Biochemist: What are the two proteins?

Structural biologist: The target is a HEPN domain-containing protein from the Cyanobacteriota/Melainabacteria group: MAVDRKIMAKTYRLKSDESYKAACKSLDEQMYRAVCNRSWYAVMQIITAATYEDLTEVPVPADGKPNWKHERQSSLFRFLAKKHQLPKEQRGLAAEIDIMRERRNDADYVSPNERHANAQSAKRSLETAEKVRAAIFKLIGNRWDAHVQTVLAKDISNG

The starting design is a 90-residue minibinder: MPLTPEQERILTDVARDVLANYRDIDERLAYRIARRNGVPDDVLDDIADVALLIGLLYKDAIDSGADSDEARRQAYNAMLAQFRRVLRQQ

This is the structural model for those sequences.
Amino acid sequence: MAVDRKIMAKTYRLKSDESYKAACKSLDEQMYRAVCNRSWYAVMQIITAATYEDLTEVPVPADGKPNWKHERQSSLFRFLAKKHQLPKEQRGLAAEIDIMRERRNDADYVSPNERHANAQSAKRSLETAEKVRAAIFKLIGNRWDAHVQTVLAKDISNG
Amino acid sequence: MPLTPEQERILTDVARDVLANYRDIDERLAYRIARRNGVPDDVLDDIADVALLIGLLYKDAIDSGADSDEARRQAYNAMLAQFRRVLRQQ
Repeated sequence: MAVDRKIMAKTYRLKSDESYKAACKSLDEQMYRAVCNRSWYAVMQIITAATYEDLTEVPVPADGKPNWKHERQSSLFRFLAKKHQLPKEQRGLAAEIDIMRERRNDADYVSPNERHANAQSAKRSLETAEKVRAAIFKLIGNRWDAHVQTVLAKDISNG
Repeated sequence: MPLTPEQERILTDVARDVLANYRDIDERLAYRIARRNGVPDDVLDDIADVALLIGLLYKDAIDSGADSDEARRQAYNAMLAQFRRVLRQQ
């Protein structure tokens, strides 16, 4: 059973777009834990999209869901950043990916003190999501744009 | 340019050792496996990076309950494909 990697990459990119938009709306509504949660998923989903598009030898499970742990996302980003020789400041985003994952974990965990229920933490996670997404778009965005345009044209003509 | 038989042997030995030692795979072990199997210094870092990443993905797949024979074949093939890509870029 073969999965179309370009379609899956597009699917995860679109999921990341929705997650990022939800994070922005959540910040506008001062729902800071939701910002941390949605920002994390926006990052996780864009890195997954890039992995399917650019690391074509990595297995794709039949159901289209990655079977690797969330903590691998920073390692996948480091690999992609090294492979494509990203600028030094953008390579440092891998550490921020680990930090925002911890913020999301803490936001989901029941705690006596809500240390991530504040605007500063939420804004930092959203900024990291923005930067990681921009870096990934720079790496492989032209391939996505061409493929996405073809898929969208077919979808529109059918319906 | 096709890889030499010696290059292919080195890469397959690295892949086998990574999969055999997946439970303990980390940055240090991946570099040690690549070096002891004869990976040349000029590509050692790149090969070890591939070995580590795919070894960890394999470990995660096993830990998630994936079929071990299928996960092993996929990781083996993925490592070799990426290893060959690294060497062809030299």

Every structure here, and every gain, loss or tie, is a computed estimate rather than a measurement.

Biochemist: How does the binder sit?

Structural biologist: Along its third helix, Val50, Leu53, Leu56 and Leu57 cover the target's Phe79, Leu76, Arg72 and Trp68. Charges flank that strip: binder Asp46 and Asp49 pair with target Lys82, Asp60 with Arg72, and Asp63 with Lys69. The fourth helix lies against a target loop, with binder Gln74 on Pro59, and Gln82 and Arg85 bonding to Glu57.

Biochemist: What does the first round do, changing the binder's aspartate 45 to glutamate, leucine 53 to methionine and leucine 57 to phenylalanine?

Structural biologist: Computed binding goes down sharply, and no reliable pose emerges. Asp45 only grazes target Lys82, whereas the leucines cover Leu76, Phe79 and Trp68. Reshaping that hydrophobic strip may spoil the fit, but the substitutions are not separated.

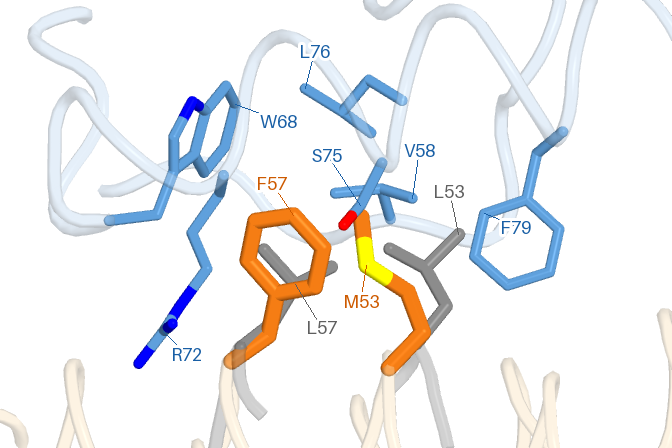
Leucine 53 to methionine and leucine 57 to phenylalanine near target Trp68, Leu76 and Phe79, with old side chains gray, new ones orange and target residues blue. Throughout, dashed lines are the polar contacts of just the one model drawn; the text goes by what most predictions agree on, which may be fewer bonds.

Biochemist: What about aspartate 49 to isoleucine?

Structural biologist: It is level with the parent sequence, the best design so far, by the score. A salt bridge to target Lys82 gives way to packing on Arg78, Phe79 and Lys82. The pose shifts and other contacts are traded, perhaps evenly. Aspartate stays.

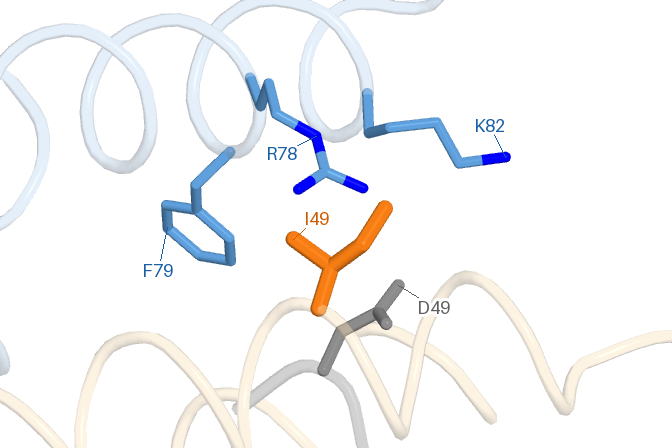
Aspartate 49 to isoleucine, with target Arg78, Phe79 and Lys82.

Biochemist: And alanine 75 to serine, in the fourth helix?

Structural biologist: Computed binding holds steady, so it is not kept. Alanine has no consistent target contact, and serine merely brushes Pro59.

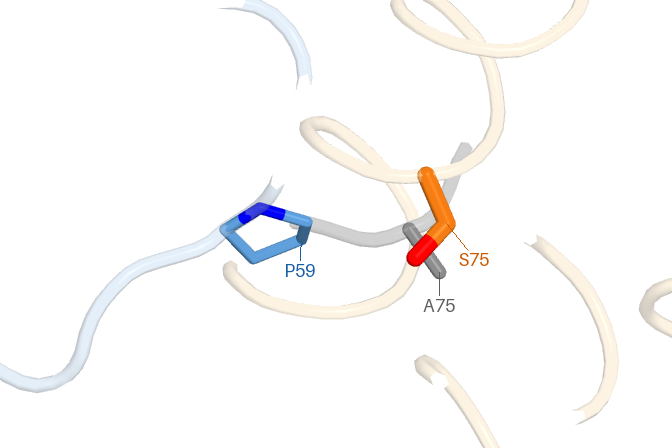
Alanine 75 to serine, with target Pro59.

Biochemist: Suppose aspartate 45 to glutamate comes alone?

Structural biologist: It is computed to be neutral and is left behind. Either acid scarcely reaches target Lys82. That points to the leucine substitutions as the likelier trouble in the first round.

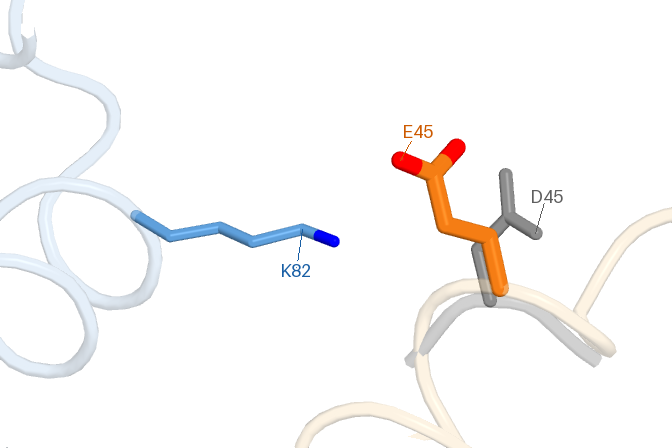
Aspartate 45 to glutamate, with target Lys82.

Biochemist: How does alanine 66 to arginine fare, in a binder loop?

Structural biologist: The score is about the same, so the parent sequence stands. Alanine skims target Asn67, while arginine reaches Pro61, a peripheral contact that apparently adds little.

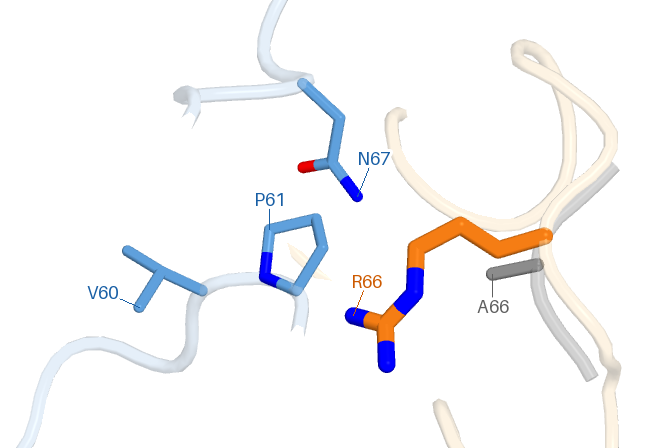
Alanine 66 to arginine, with target Val60, Pro61 and Asn67.

Biochemist: Next come serine 64 to histidine, leucine 80 to methionine and glutamine 82 to glutamate.

Structural biologist: Computed binding goes up markedly, and this becomes the parent sequence. Binder residue 82 trades its hydrogen bond with target Glu57 for a salt bridge to Lys83 and packing on Leu55 and Phe79. His64 rests on target Asn67, which serine hardly reaches, and neither residue at 80 makes steady contact. The pose shifts, bringing binder Gln74, Ala75 and Asn77 into new contacts with the target loop. The new charge pair is a plausible cause, though it is not isolated.

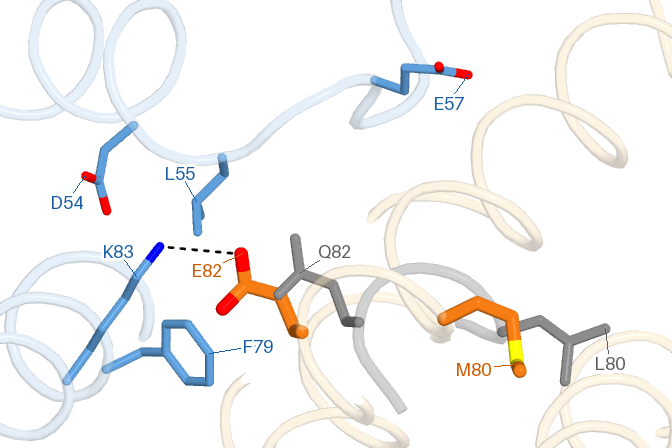
Glutamine 82 to glutamate and leucine 80 to methionine, with target Leu55, Glu57, Phe79 and Lys83.

Biochemist: From there, what of leucine 56 to glutamine, aspartate 60 to valine and glutamine 74 to isoleucine?

Structural biologist: The variant is far inferior by the score and is dropped. Gln56 still lies on target Arg72, but Val60 can form neither aspartate's salt bridge to Arg72 nor its hydrogen bond to the Lys69 backbone. Ile74 packs along the target loop, giving up a hydrogen bond to the Val60 backbone there. Nonpolar contact seems a poor replacement for these bonds.

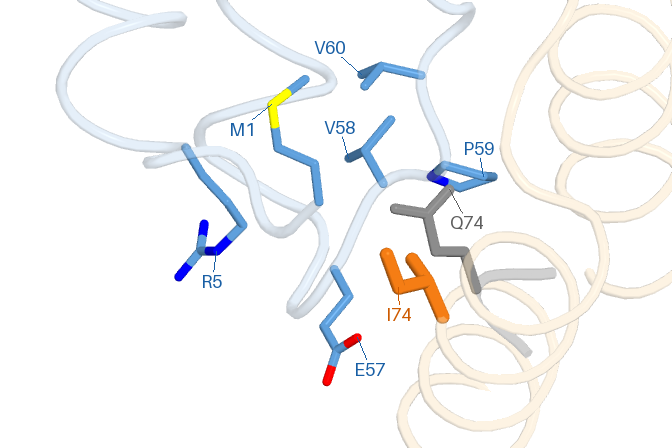
Glutamine 74 to isoleucine, with target Glu57, Val58, Pro59 and Val60.

Biochemist: And leucine 53 to methionine, leucine 57 to arginine and glutamine 74 to glycine?

Structural biologist: That is computed to be highly unfavorable, with no trustworthy pose, and none is kept. Leu57 sits among target Val58, Pro59, Trp68 and Arg72, where arginine would bring a like charge into a largely nonpolar patch. Glycine removes the side chain lying on Pro59 and tends to weaken helices, while methionine alters the residue covering Leu76 and Phe79. Any could contribute.

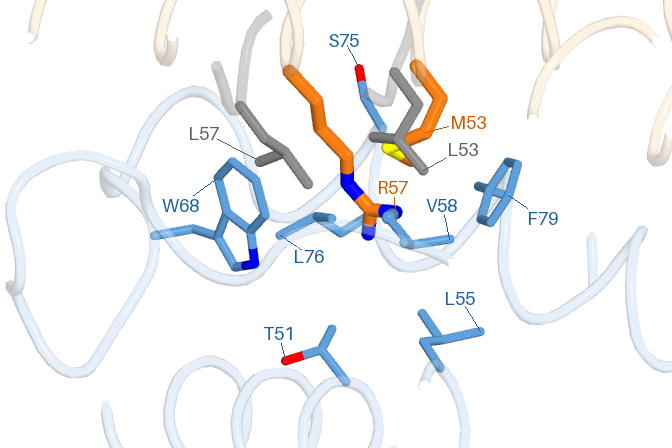
Leucine 57 to arginine and leucine 53 to methionine, with target Val58, Trp68, Leu76 and Phe79.

Biochemist: What happens with leucine 56 to phenylalanine, arginine 73 to lysine and arginine 85 to serine?

Structural biologist: Computed binding goes down, so the parent sequence remains. Phe56 keeps the contact with target Arg72, and residue 73 stays marginal to Glu57. Ser85 removes a like charge beside target Lys83, but also arginine's packing against it. The contacts do not clearly explain the decline.

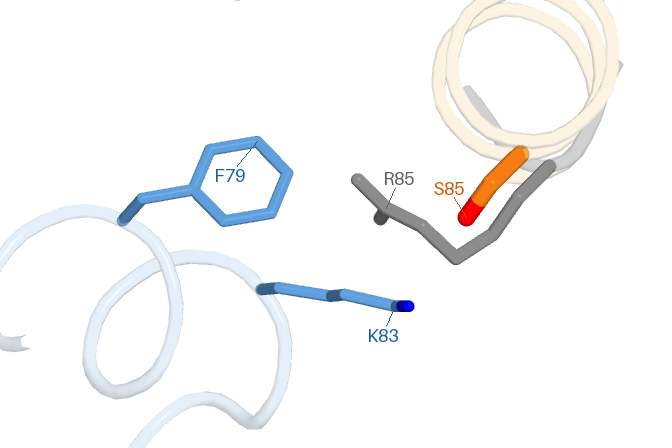
Arginine 85 to serine, with target Phe79 and Lys83.

Biochemist: How about valine 50 to aspartate, leucine 56 to tyrosine and glutamine 74 to leucine?

Structural biologist: By the score this is much inferior, and it is discarded. Residue 50 leaves target Phe79 to pair with Lys82, while binder Asp49 loses that same partner, so a hydrophobic contact seems spent for nothing. Tyr56 stays on target Arg72, and Leu74 stays on Pro59 but cannot make glutamine's hydrogen bond.

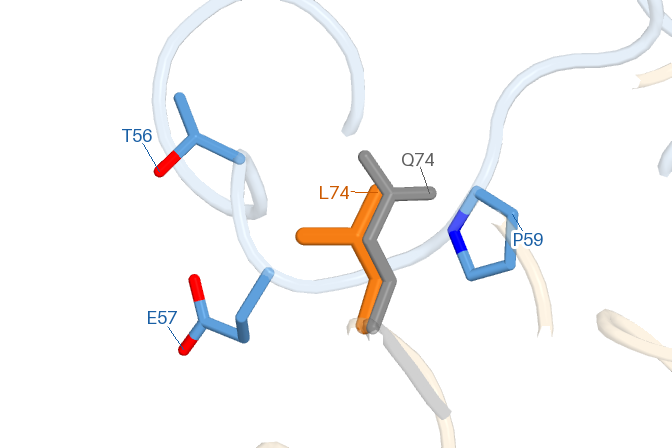
Glutamine 74 to leucine, with the old binder laid onto the new pose, beside target Thr56, Glu57 and Pro59.

Biochemist: And leucine 53 to threonine by itself?

Structural biologist: Computed binding is essentially unchanged, and leucine stays. Threonine keeps target Phe79 but lets go of Ser75 and Leu76. Binder Leu57 moves from Val58 to Leu76, which may compensate.

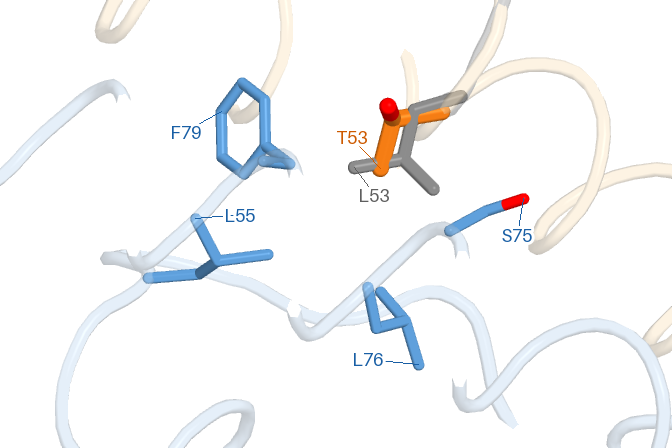
Leucine 53 to threonine, with target Ser75, Leu76 and Phe79.

Biochemist: What follows from aspartate 46 to glutamate, arginine 73 to valine and glutamate 82 to aspartate?

Structural biologist: A steep fall in computed binding, so all are rejected. Glu46 loses the salt bridge to target Lys82, and Val73 loses only a faint contact. The shorter Asp82 no longer pairs with target Lys83 and sits near the like-charged Glu57. Both acids keep their charge, suggesting that reach matters too.

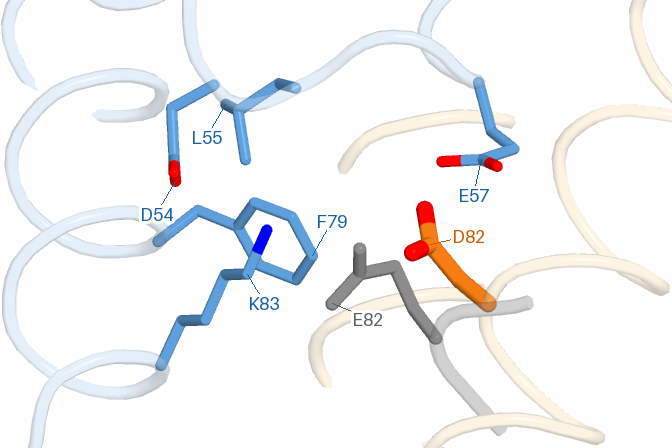
Glutamate 82 to aspartate, with target Leu55, Glu57, Phe79 and Lys83.

Biochemist: Take isoleucine 54 to phenylalanine, aspartate 60 to tyrosine and alanine 61 to tryptophan.

Structural biologist: Together they are computed to be strongly unfavorable and are not retained. Phe54 and Trp61 turn glancing contacts into packing on target Val58 and Pro59, but Tyr60 abandons Trp68, Lys69 and Arg72. The pose shifts and fourth-helix contacts with the loop disappear, possibly through crowding.

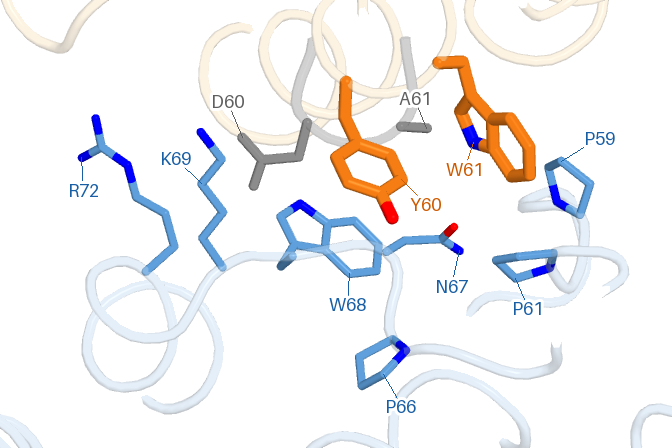
Aspartate 60 to tyrosine and alanine 61 to tryptophan, with target Pro59, Trp68, Lys69 and Arg72.

Biochemist: What about aspartate 60 to glutamate, alanine 71 to tryptophan and glutamine 74 to lysine?

Structural biologist: Computed binding goes down a long way, leaving the parent sequence in place. Glu60 preserves the bonds to target Lys69 and Arg72, though not the Trp68 contact. Trp71 spreads over target Pro59, Val60 and Pro61, yet Lys74 lacks glutamine's hydrogen bond, and binder Ala75 and Asn77 lose their packing. Disturbed seating against the loop may be responsible.

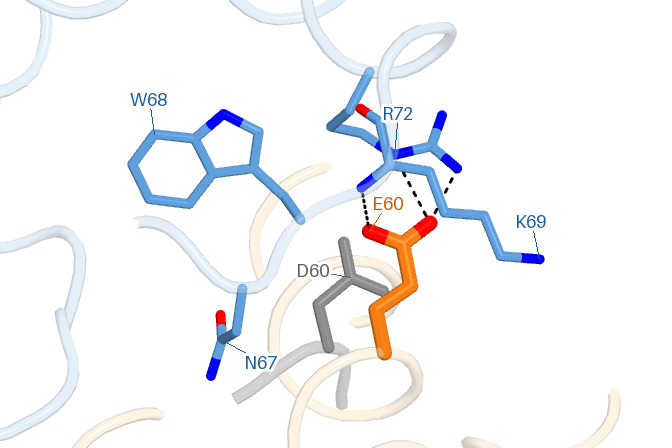
Aspartate 60 to glutamate, with target Trp68, Lys69 and Arg72.

Biochemist: And histidine 64 to serine, the starting residue?

Structural biologist: It is superior by the score and becomes the parent sequence. Histidine leans on target Asn67, whereas serine tucks against Pro61 and Asp63 and hydrogen-bonds to the Ala62 backbone. A small hydroxyl seems to suit this loop in the shifted pose, and the earlier gain evidently does not need histidine.

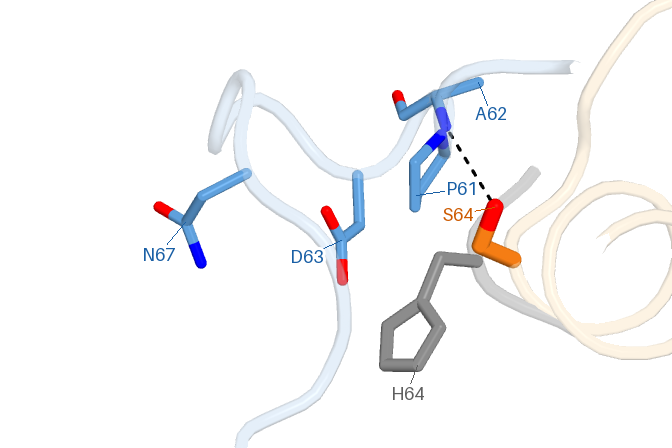
Histidine 64 to serine, with target Pro61, Ala62, Asp63 and Asn67.

Biochemist: What comes of leucine 56 to glutamate, leucine 57 to tryptophan and alanine 61 to tryptophan?

Structural biologist: The result is greatly inferior by the score and is set aside. Glu56 adds a salt bridge to target Arg72, Trp57 leaves Arg72 and reaches Pro59 and Asn67, and Trp61 presses on Pro59. The pose shifts, costing binder Ser64 its hydrogen bond, and Ile54 and Ala75 their packing. The rings may be too bulky.

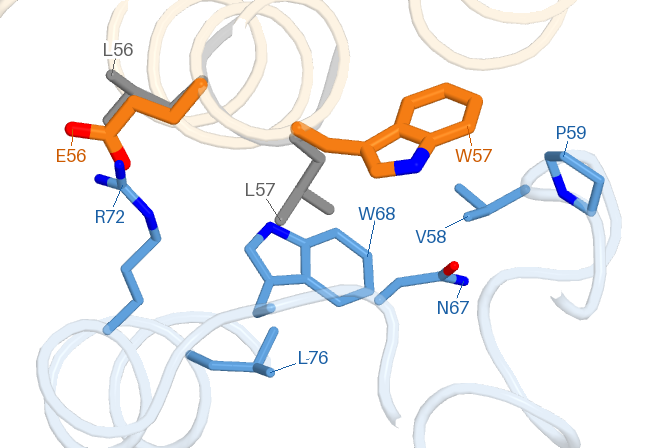
Leucine 57 to tryptophan and leucine 56 to glutamate, with target Val58, Pro59, Trp68 and Arg72.

Biochemist: And asparagine 77 to arginine?

Structural biologist: It is computed to make little difference, so asparagine stays. A hydrogen bond to target Glu57 becomes a salt bridge, apparently an even exchange.

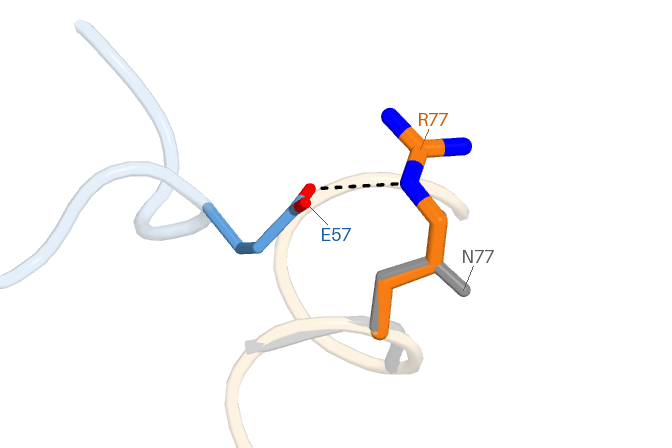
Asparagine 77 to arginine, with target Glu57.

Biochemist: Which design is best overall?

Structural biologist: The one with serine 64 restored: MPLTPEQERILTDVARDVLANYRDIDERLAYRIARRNGVPDDVLDDIADVALLIGLLYKDAIDSGADSDEARRQAYNAMMAEFRRVLRQQ

It differs from the start only by leucine 80 to methionine and glutamine 82 to glutamate, yet is far superior by the score, with a confidently predicted interface. Glu82 is the likelier contributor because it touches the target, but the two are never separated.

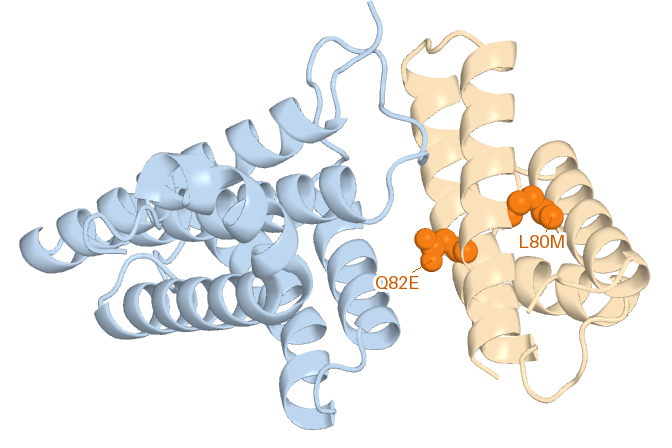
The whole final complex, target pale blue and binder pale orange, with side chains that differ from the start as orange spheres.

Biochemist: So what does this target want from a binder?

Structural biologist: The predictions favor moderately sized hydrophobic side chains at binder positions 50, 53, 54, 56 and 57, covering target Val58, Trp68, Arg72, Leu76 and Phe79, although threonine is tolerated at 53. Around them they favor acids of suitable reach: Asp46 for target Lys82, Asp60 for Lys69 and Arg72, and Glu82 for Lys83. Position 49 accepts aspartate or isoleucine. Against the target loop, they favor a small hydroxyl at 64, glutamine at 74, and a hydrogen-bond donor at 77 for Glu57.

They disfavor large aromatics crowding that loop, charges at 50 or 57, and losing the acid at 60. Those warnings, like several of the preferences, rest on combined substitutions, so they apply more firmly to the pattern than to any single residue.